The target is a transcriptional regulator from Burkholderiales, or possibly one domain of it, and the binder is a nanobody. Binding is inferred throughout from predicted structures, and nothing is measured.

Target sequence: MLLASTQVSLQKTDKTFESAARLFRVLSSPMRLKILHCLCNGEENVGQLIGVIQTSQPNMSQHLNALFQAGILGKRRVGTQILYHVMDVRIVAISEVICRRPQPLP

Starting nanobody, numbered sequentially along the chain: QVQLQESGGGLVQAGGSLRLSCAASGRPIGLYPAGWFRKAPGKEREFVAAINRIGTTTYYADSVKGRFAFSRDNAKNTVYLQMNSLKPEDTAVYYCVAGRGNLRYAGNEDSYDYWGQGTQVTVSS

Co-folded model of the target and the binder:
């Protein structure tokens, strides 16, 4: 009884663990973590992100696309601008536990 | 869509305290920066406070600094405004707000996509 219940629980959680592992692989980039931290204050466009993170526009766009394709970020158009925002509430929880910035960036 | 419901308003004597709550439904409020605005009779709606998504950075209007404290509990899907040392000029309808805007513009109403219906705070002298 207990072993059968535990085995069924582990089967359901195996897919959950695979999904979580994929999330952590996407997050295992200092650049992508910096991007996510900058988005704690709300949405930003590429130029605003480059203004606070030292990297090229093509490299920033590559990381933003990786986060978007992973479902971590969404984007919306406002006029001629594309604004990125956090879609995955788990990222907010991770930031609350693991990453802490003392000040918003100017 | 996020729906915001304020509570905790009421009548209080000057020098007293109130705690406003704002419960969210629909999407998790933790996805959004949040804020409070207020509208007093005969005055334009004004910014009161804002908080980033994880609760580590707060902003206050000068008129409430040191007296009000904004906090959030994303696990309970709720944000709070602790209002201490209340004055008659704090009398207003208080609106909870949330949205995807940038807190560099926290005082701009356009930074917030979602607005509650408001709760009345009345401070008697």
């Amino acid at each position: 009884m207990l072993l059968a219940s535990t085995q069924v629980s582990l089967q359901k959680t195996d897919k959950t663990f695979e999904s979580a592992a994929r999330l952590f692989r996407v997050l295992s980039s200092p650049m992508r973590l910096k991007i996510l931290h900058c988005l704690c204050n709300g949405e930003e466009n590429v130029g605003q992100l480059i203004g606070v993170i030292q990297t090229s526009q093509p490299n920033m766009s590559q990381h933003l696309n990786a986060l978007f394709q992973a479902g971590i970020l969404g984007k919306r158009r406002v006029g001629t601008q594309i604004l990125y925002h956090v879609m995955d509430v788990r990222i907010v929880a991770i930031s609350e536990v693991i990453c802490r910035r003392p000040q918003p960036l100017p | 869509q996020v729906q915001l419901q304020e509570s905790g308003g009421g009548l209080v004597q000057a020098g007293g305290s109130l705690r406003l709550s704002c419960a969210a439904s629909g999407r998790p409020i933790g996805l959004y920066p949040a804020g409070w605005f207020r509208k007093a009779p005969g005055k334009e709606r004004e910014f009161v406070a804002a908080i980033n998504r994880i609760g580590t950075t707060t902003y206050y209007a000068d008129s409430v600094k040191g007296r009000f404290a904004f906090s959030r509990d994303n696990a309970k899907n709720t944000v709070y405004l602790q209002m201490n040392s209340l004055k008659p000029e704090d009398t207003a309808v208080y609106y909870c707000v949330a949205g995807r805007g940038n807190l560099r513009y926290a005082g701009n109403e356009d930074s917030y996509d979602y607005w509650g219906q408001g709760t009345q705070v009345t401070v008697s002298s």

The target's site joins a helix end and loop, Leu39 to Glu44, with a stretch around Val86 that leads into the helix carrying Val89, Val92, Ser95 and Glu96. Each step changes the parent sequence, the best binder so far, beginning with the starting nanobody.

## Step 1: Positions 54 and 56

Changing isoleucine 54 to glutamine and threonine 56 to serine, both in CDR2, is likely very detrimental to binding, relative to the parent sequence. Ile54 packs against target Cys40, Val92, Ser95 and Glu96, while Thr56 only grazes target Arg100. The variant has no reliable pose, perhaps because a polar amide suits this partly hydrophobic patch poorly.

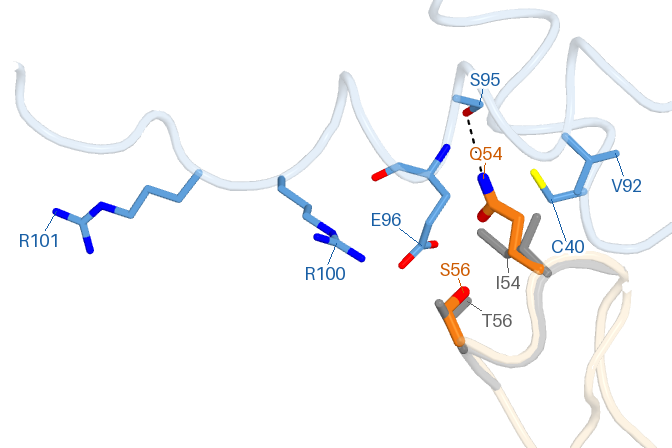
Substitutions to Gln54 and Ser56 near target Cys40, Val92 and Glu96, with old side chains gray, new ones orange and target residues blue. Dashes in these pictures mark polar contacts in a single prediction; the text follows the consensus of the predictions, so the two can differ.

## Step 2: Positions 33 and 103

The variant with proline 33 to glutamine and leucine 103 to serine, modelled with the target, seems a far weaker binder. Pro33 in CDR1 rests on target Gly42. Leu103 in CDR3 packs on target Asn41 and forms a backbone hydrogen bond with it. Both replacements are polar and may sacrifice packing, but no dependable complex emerges to show this.

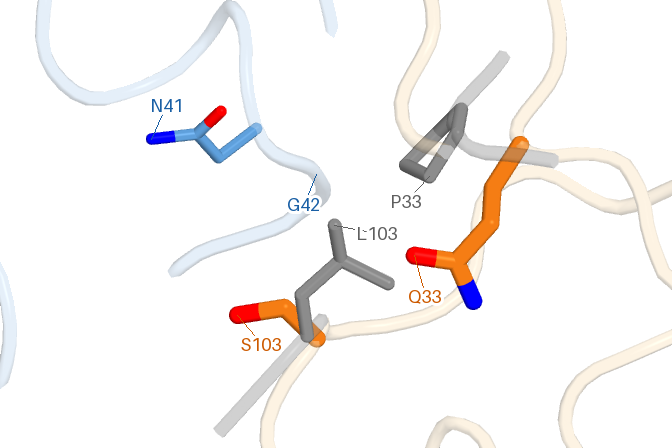
Substitutions to Gln33 and Ser103 beside target Asn41 and Gly42.

## Step 3: Position 54

With isoleucine 54 to phenylalanine, the binder is expected to bind much less tightly. Its placement becomes uncertain although the residue stays hydrophobic. With Arg53 beside it, the binder may lack room for a ring against target Cys40 and Val92.

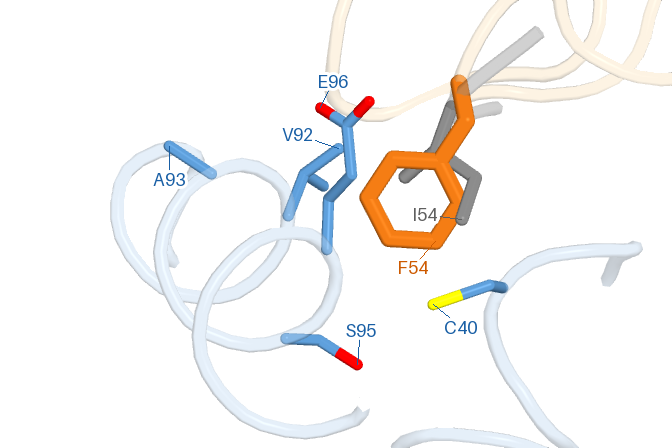
Substitution to Phe54 near target Cys40, Val92 and Ser95.

## Step 4: Positions 54 and 56

Take isoleucine 54 to arginine and threonine 56 to glycine; predicted binding falls sharply. Arginine could in principle pair with target Glu96, but no convincing pose forms. Charge near target Val92 may be costly, or glycine may loosen the loop.

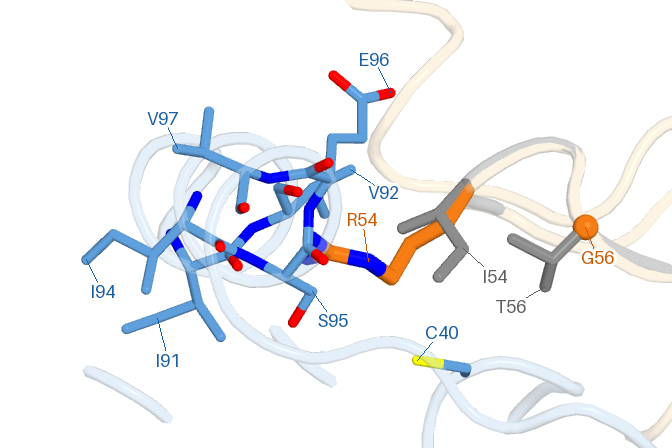
Substitutions to Arg54 and Gly56, laid onto the parent's pose near target Cys40, Val92 and Glu96.

## Step 5: Position 52

Changing asparagine 52 to tyrosine is likely very harmful to binding. Asn52 in CDR2 packs against target Asn41 and hydrogen-bonds to it. The variant cannot be placed reliably, suggesting that a bulky ring cannot reproduce this short polar contact.

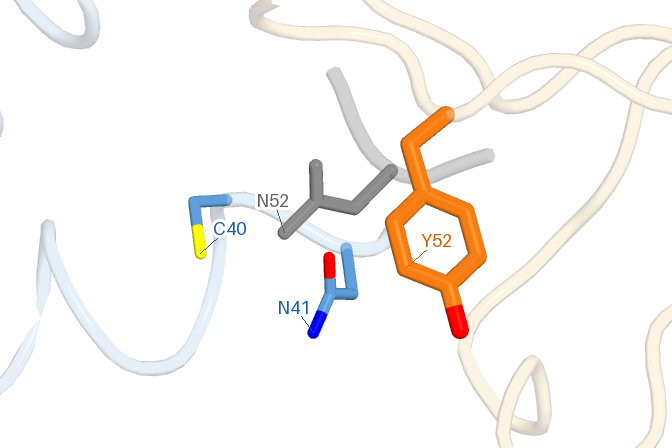
Substitution to Tyr52 beside target Cys40 and Asn41.

## Step 6: Positions 27 and 28

The variant with arginine 27 to lysine and proline 28 to leucine appears, in the model, a far weaker binder. In CDR1, Arg27 brushes target Met87 and Pro28 packs on target Val89. The pose becomes doubtful, possibly because proline's rigidity shapes the loop, though either substitution could be responsible.

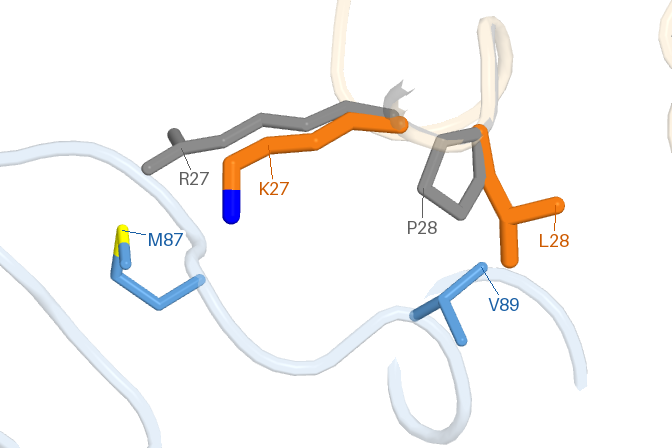
Substitutions to Lys27 and Leu28, laid onto the parent's pose near target Met87 and Val89.

## Step 7: Positions 53 and 100

With arginine 53 to isoleucine and arginine 100 to glutamine, the binder is expected to bind about as tightly. Ile53 keeps the backbone hydrogen bond to target Cys40 and the packing on Cys40 and Val86, but loses arginine's contact with Val92 and its hydrogen bond to the Leu39 backbone.

In CDR3, Gln100 keeps the backbone bond to target Glu43 and replaces a like-charge encounter with target Arg76 by a hydrogen bond. Gains and losses may cancel, and the parent sequence stays.

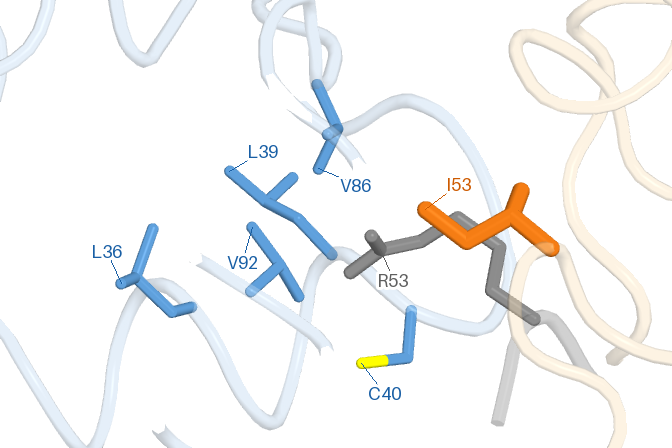
Substitution to Ile53 near target Leu39, Cys40, Val86 and Val92.

## Step 8: Position 27

Take arginine 27 to tyrosine; the binder is now predicted to bind far less readily, with no settled pose. Arg27 makes only slight contact with target Met87, so the contacts do not explain a loss this large.

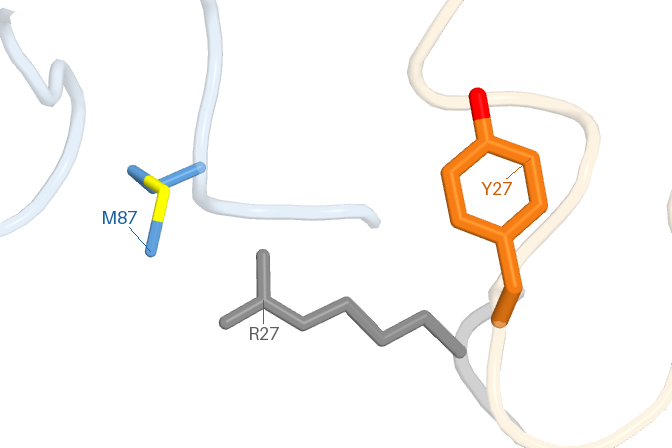
Substitution to Tyr27, laid onto the parent's pose near target Met87.

## Step 9: Positions 28, 30 and 102

Changing proline 28 to histidine, glycine 30 to arginine and asparagine 102 to glutamate is likely very detrimental to binding. Pro28 and Gly30 lie by target Val89 and Val92, while Asn102 hydrogen-bonds to target Glu44 and the Glu43 backbone. No credible complex forms. A negative charge beside these glutamates is a plausible cause, as is a distorted CDR1.

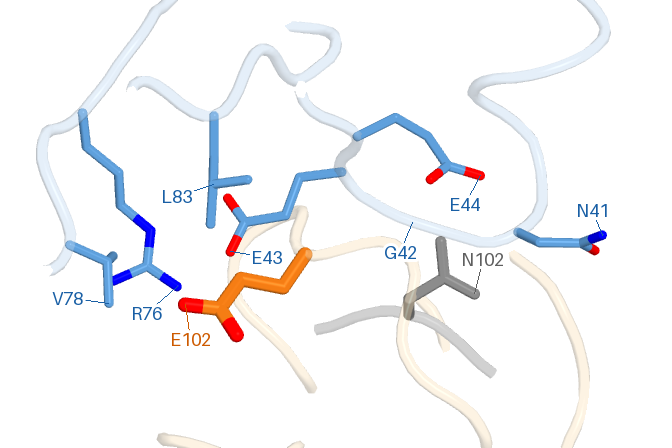
Substitution to Glu102, laid onto the parent's pose near target Glu43 and Glu44.

## Step 10: Positions 53 and 54

The variant with arginine 53 to leucine and isoleucine 54 to phenylalanine, modelled with the target, seems a stronger binder and becomes the parent sequence. Leu53 keeps the backbone bond to target Cys40 and packs on Cys40 and Val86. Phe54 retains target Cys40, Val92 and Ser95, exchanging Glu96 for Cys99. Binder Arg100 loses its close approach to target Arg76 and hydrogen-bonds to target His85.

Compare step 3, where the same phenylalanine fares badly beside Arg53. A smaller neighbor may give the ring room: a substitution's effect depends on its context.

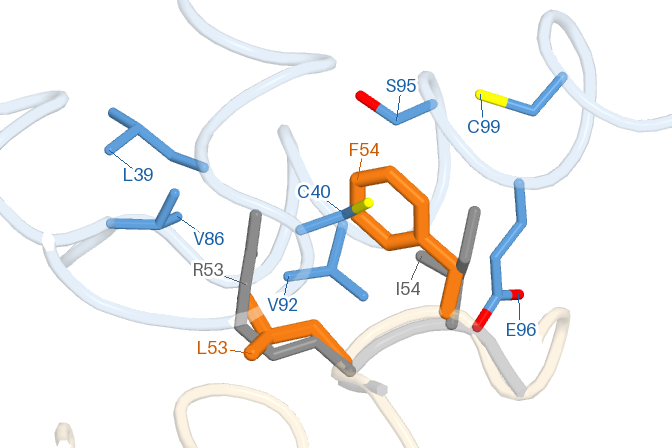
Substitutions to Leu53 and Phe54 against target Cys40, Val86, Val92 and Cys99.

## Step 11: Position 53

With leucine 53 to tryptophan, the binder is expected to bind much less tightly, and its pose is unresolved. The space by target Cys40 and Val86 accepts arginine, isoleucine and leucine, but a rigid double ring is probably too broad.

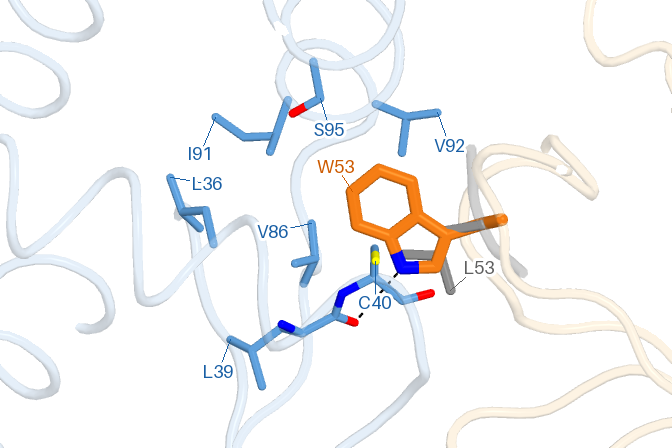
Substitution to Trp53 near target Cys40, Val86 and Val92.

## Step 12: Positions 54, 100 and 103

Take phenylalanine 54 to alanine, arginine 100 to tyrosine and leucine 103 to phenylalanine; predicted binding drops steeply, without a trustworthy pose. Alanine leaves little to cover target Val92, while rings replace the residues meeting target His85 and Asn41. Any of these could contribute.

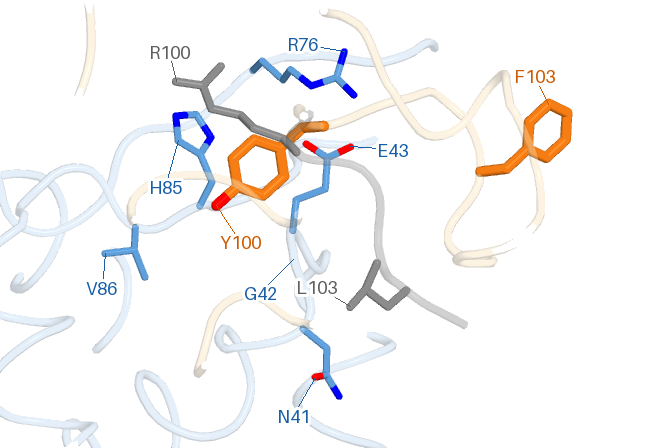
Substitutions to Tyr100 and Phe103, laid onto the parent's pose near target Asn41, Glu43 and His85.

## Step 13: Positions 102 and 103

Changing asparagine 102 to isoleucine and leucine 103 to phenylalanine is likely very damaging to binding. Isoleucine's side chain cannot supply Asn102's hydrogen bonding at target Glu43 and Glu44, and phenylalanine may crowd target Asn41. The variant's placement is too uncertain to distinguish these explanations.

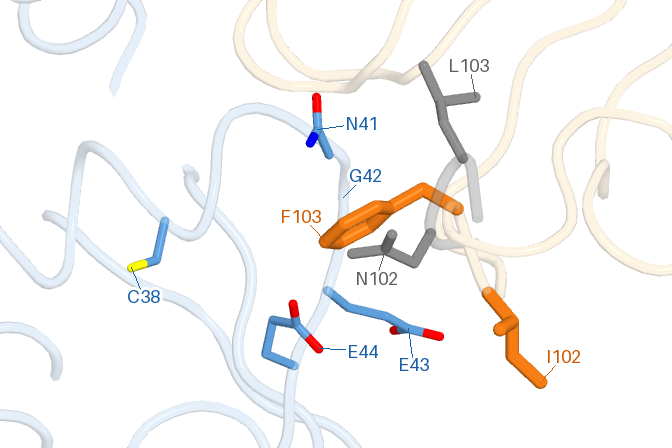
Substitutions to Ile102 and Phe103, laid onto the parent's pose near target Asn41, Glu43 and Glu44.

## Step 14: Positions 54 and 102

The variant with phenylalanine 54 to tyrosine and asparagine 102 to tyrosine is modelled as a far weaker binder, lacking a clear pose. One substitution adds a hydroxyl at the patch around target Cys40 and Val92. The other replaces the compact amide at target Glu43 and Glu44, which may be equally unwelcome.

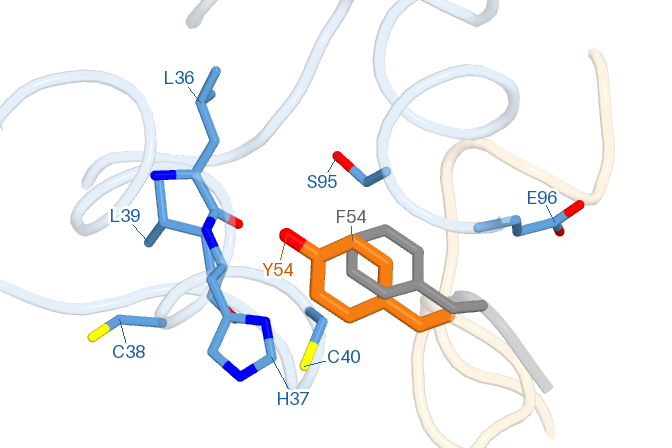
Substitution to Tyr54, laid onto the parent's pose near target Cys40, Ser95 and Glu96.

## Step 15: Position 33

With proline 33 to valine, the binder is expected to bind more tightly, and valine is carried forward. Val33 only skims target Asn41 and Gly42, whereas proline packs on Gly42, so the benefit seems indirect. Binder Leu53 gains packing on target Val92, and Asn102 gains a hydrogen bond to the target's Asn41 backbone, although framework Asn74 loses its bond to target Glu96.

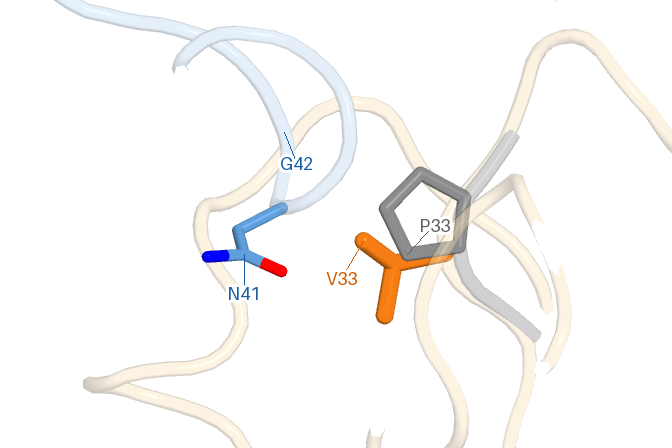
Substitution to Val33 beside target Asn41 and Gly42.

## Step 16: Positions 57 and 103

Take threonine 57 to lysine and leucine 103 to isoleucine; the binder is now predicted to bind more readily, and both enter the parent sequence. Lys57, like threonine, just reaches target Asn41. Ile103 preserves leucine's packing and backbone bond there. These unchanged contacts leave the gain unexplained.

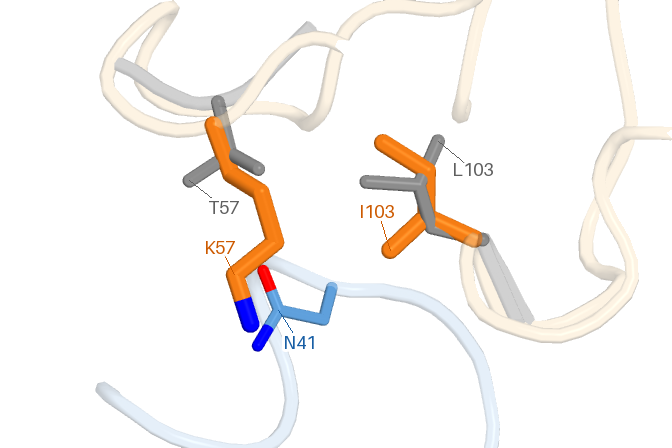
Substitutions to Lys57 and Ile103 around target Asn41.

## Step 17: Positions 54, 56 and 109

Changing phenylalanine 54 to isoleucine, threonine 56 to serine and glutamate 109 to proline is likely beneficial for binding, and all are kept. The restored Ile54 still covers target Cys40, Val92, Ser95 and Glu96, trading the His37 contact that phenylalanine has in this parent for Cys99. Binder Asn74 regains its bond to target Glu96, while Asn52 loses packing on target Asn41.

Positions 56 and 109 make no steady target contact before or after, but may affect loop shape, so credit cannot be divided. Ser56's acceptance here does point toward Gln54 as the problem in step 1.

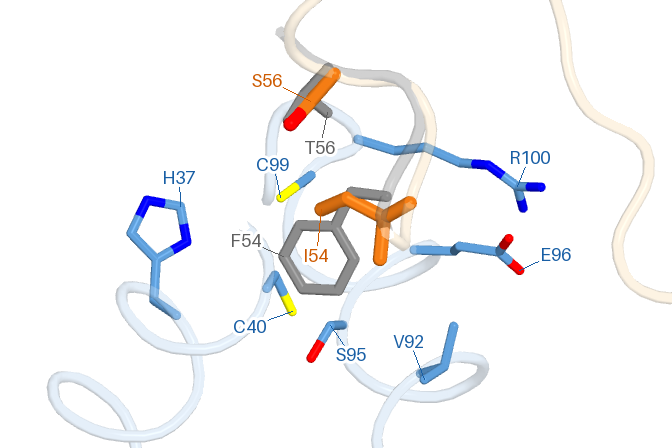
Substitutions to Ile54 and Ser56 near target Cys40, Val92, Glu96 and Cys99.

## Step 18: Positions 52, 57 and 101

The variant with asparagine 52 to isoleucine, lysine 57 to histidine and glycine 101 to histidine seems, when modelled, a far weaker binder, with no reliable placement. Isoleucine removes the side-chain hydrogen bond to target Asn41, which Lys57 only brushes. Histidine 101 may also crowd the target's Asn41 to Glu43 stretch, where glycine needs little room.

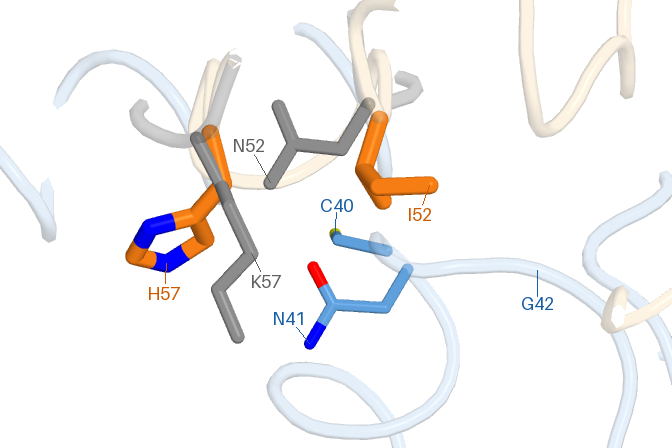
Substitutions to Ile52 and His57, laid onto the parent's pose near target Cys40, Asn41 and Gly42.

## What the predictions favor

The best design comes from step 17, with a confidently modelled interface and far better predicted binding than the start. It carries Val33, Leu53, Ser56, Lys57, Ile103 and Pro109, with the original Ile54 restored.

Final sequence: QVQLQESGGGLVQAGGSLRLSCAASGRPIGLYVAGWFRKAPGKEREFVAAINLIGSKTYYADSVKGRFAFSRDNAKNTVYLQMNSLKPEDTAVYYCVAGRGNIRYAGNPDSYDYWGQGTQVTVSS

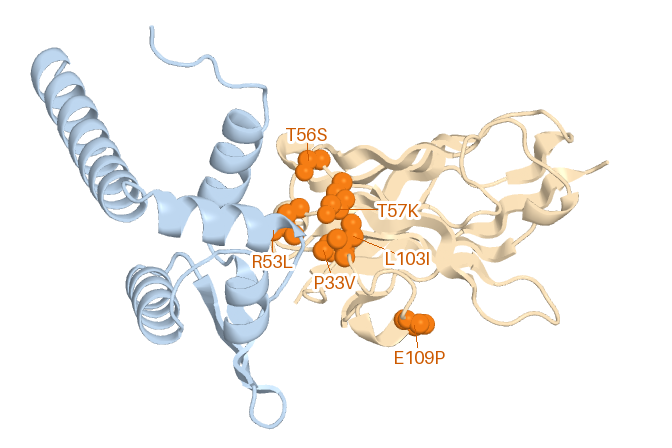
The final complex, with the target pale blue, the binder pale orange and side chains that differ from the start as orange spheres.

Against target Cys40, Val86 and Val92, the predictions favor medium-sized hydrophobic side chains at binder positions 53 and 54. Phenylalanine at 54 is accepted beside Leu53 but not Arg53. Binder Pro28 and Leu31 extend the packing to target Met87 and Val89.

Along the target's Asn41 to Glu44 stretch, they favor compact amides at binder positions 52 and 102, a branched aliphatic residue at 103, and backbone hydrogen bonds from 100 and 103. Valine is preferred to proline at nearby position 33. Binder Arg104 forms a salt bridge with target Glu44 and Asn74 bonds to target Glu96, though neither is varied.

They disfavor tryptophan at 53 and tyrosine at 27 or 52. Polar or tiny residues at 54, replacements of Pro28 or Asn102, and serine or phenylalanine at 103 also look risky, although that evidence comes only from combined substitutions.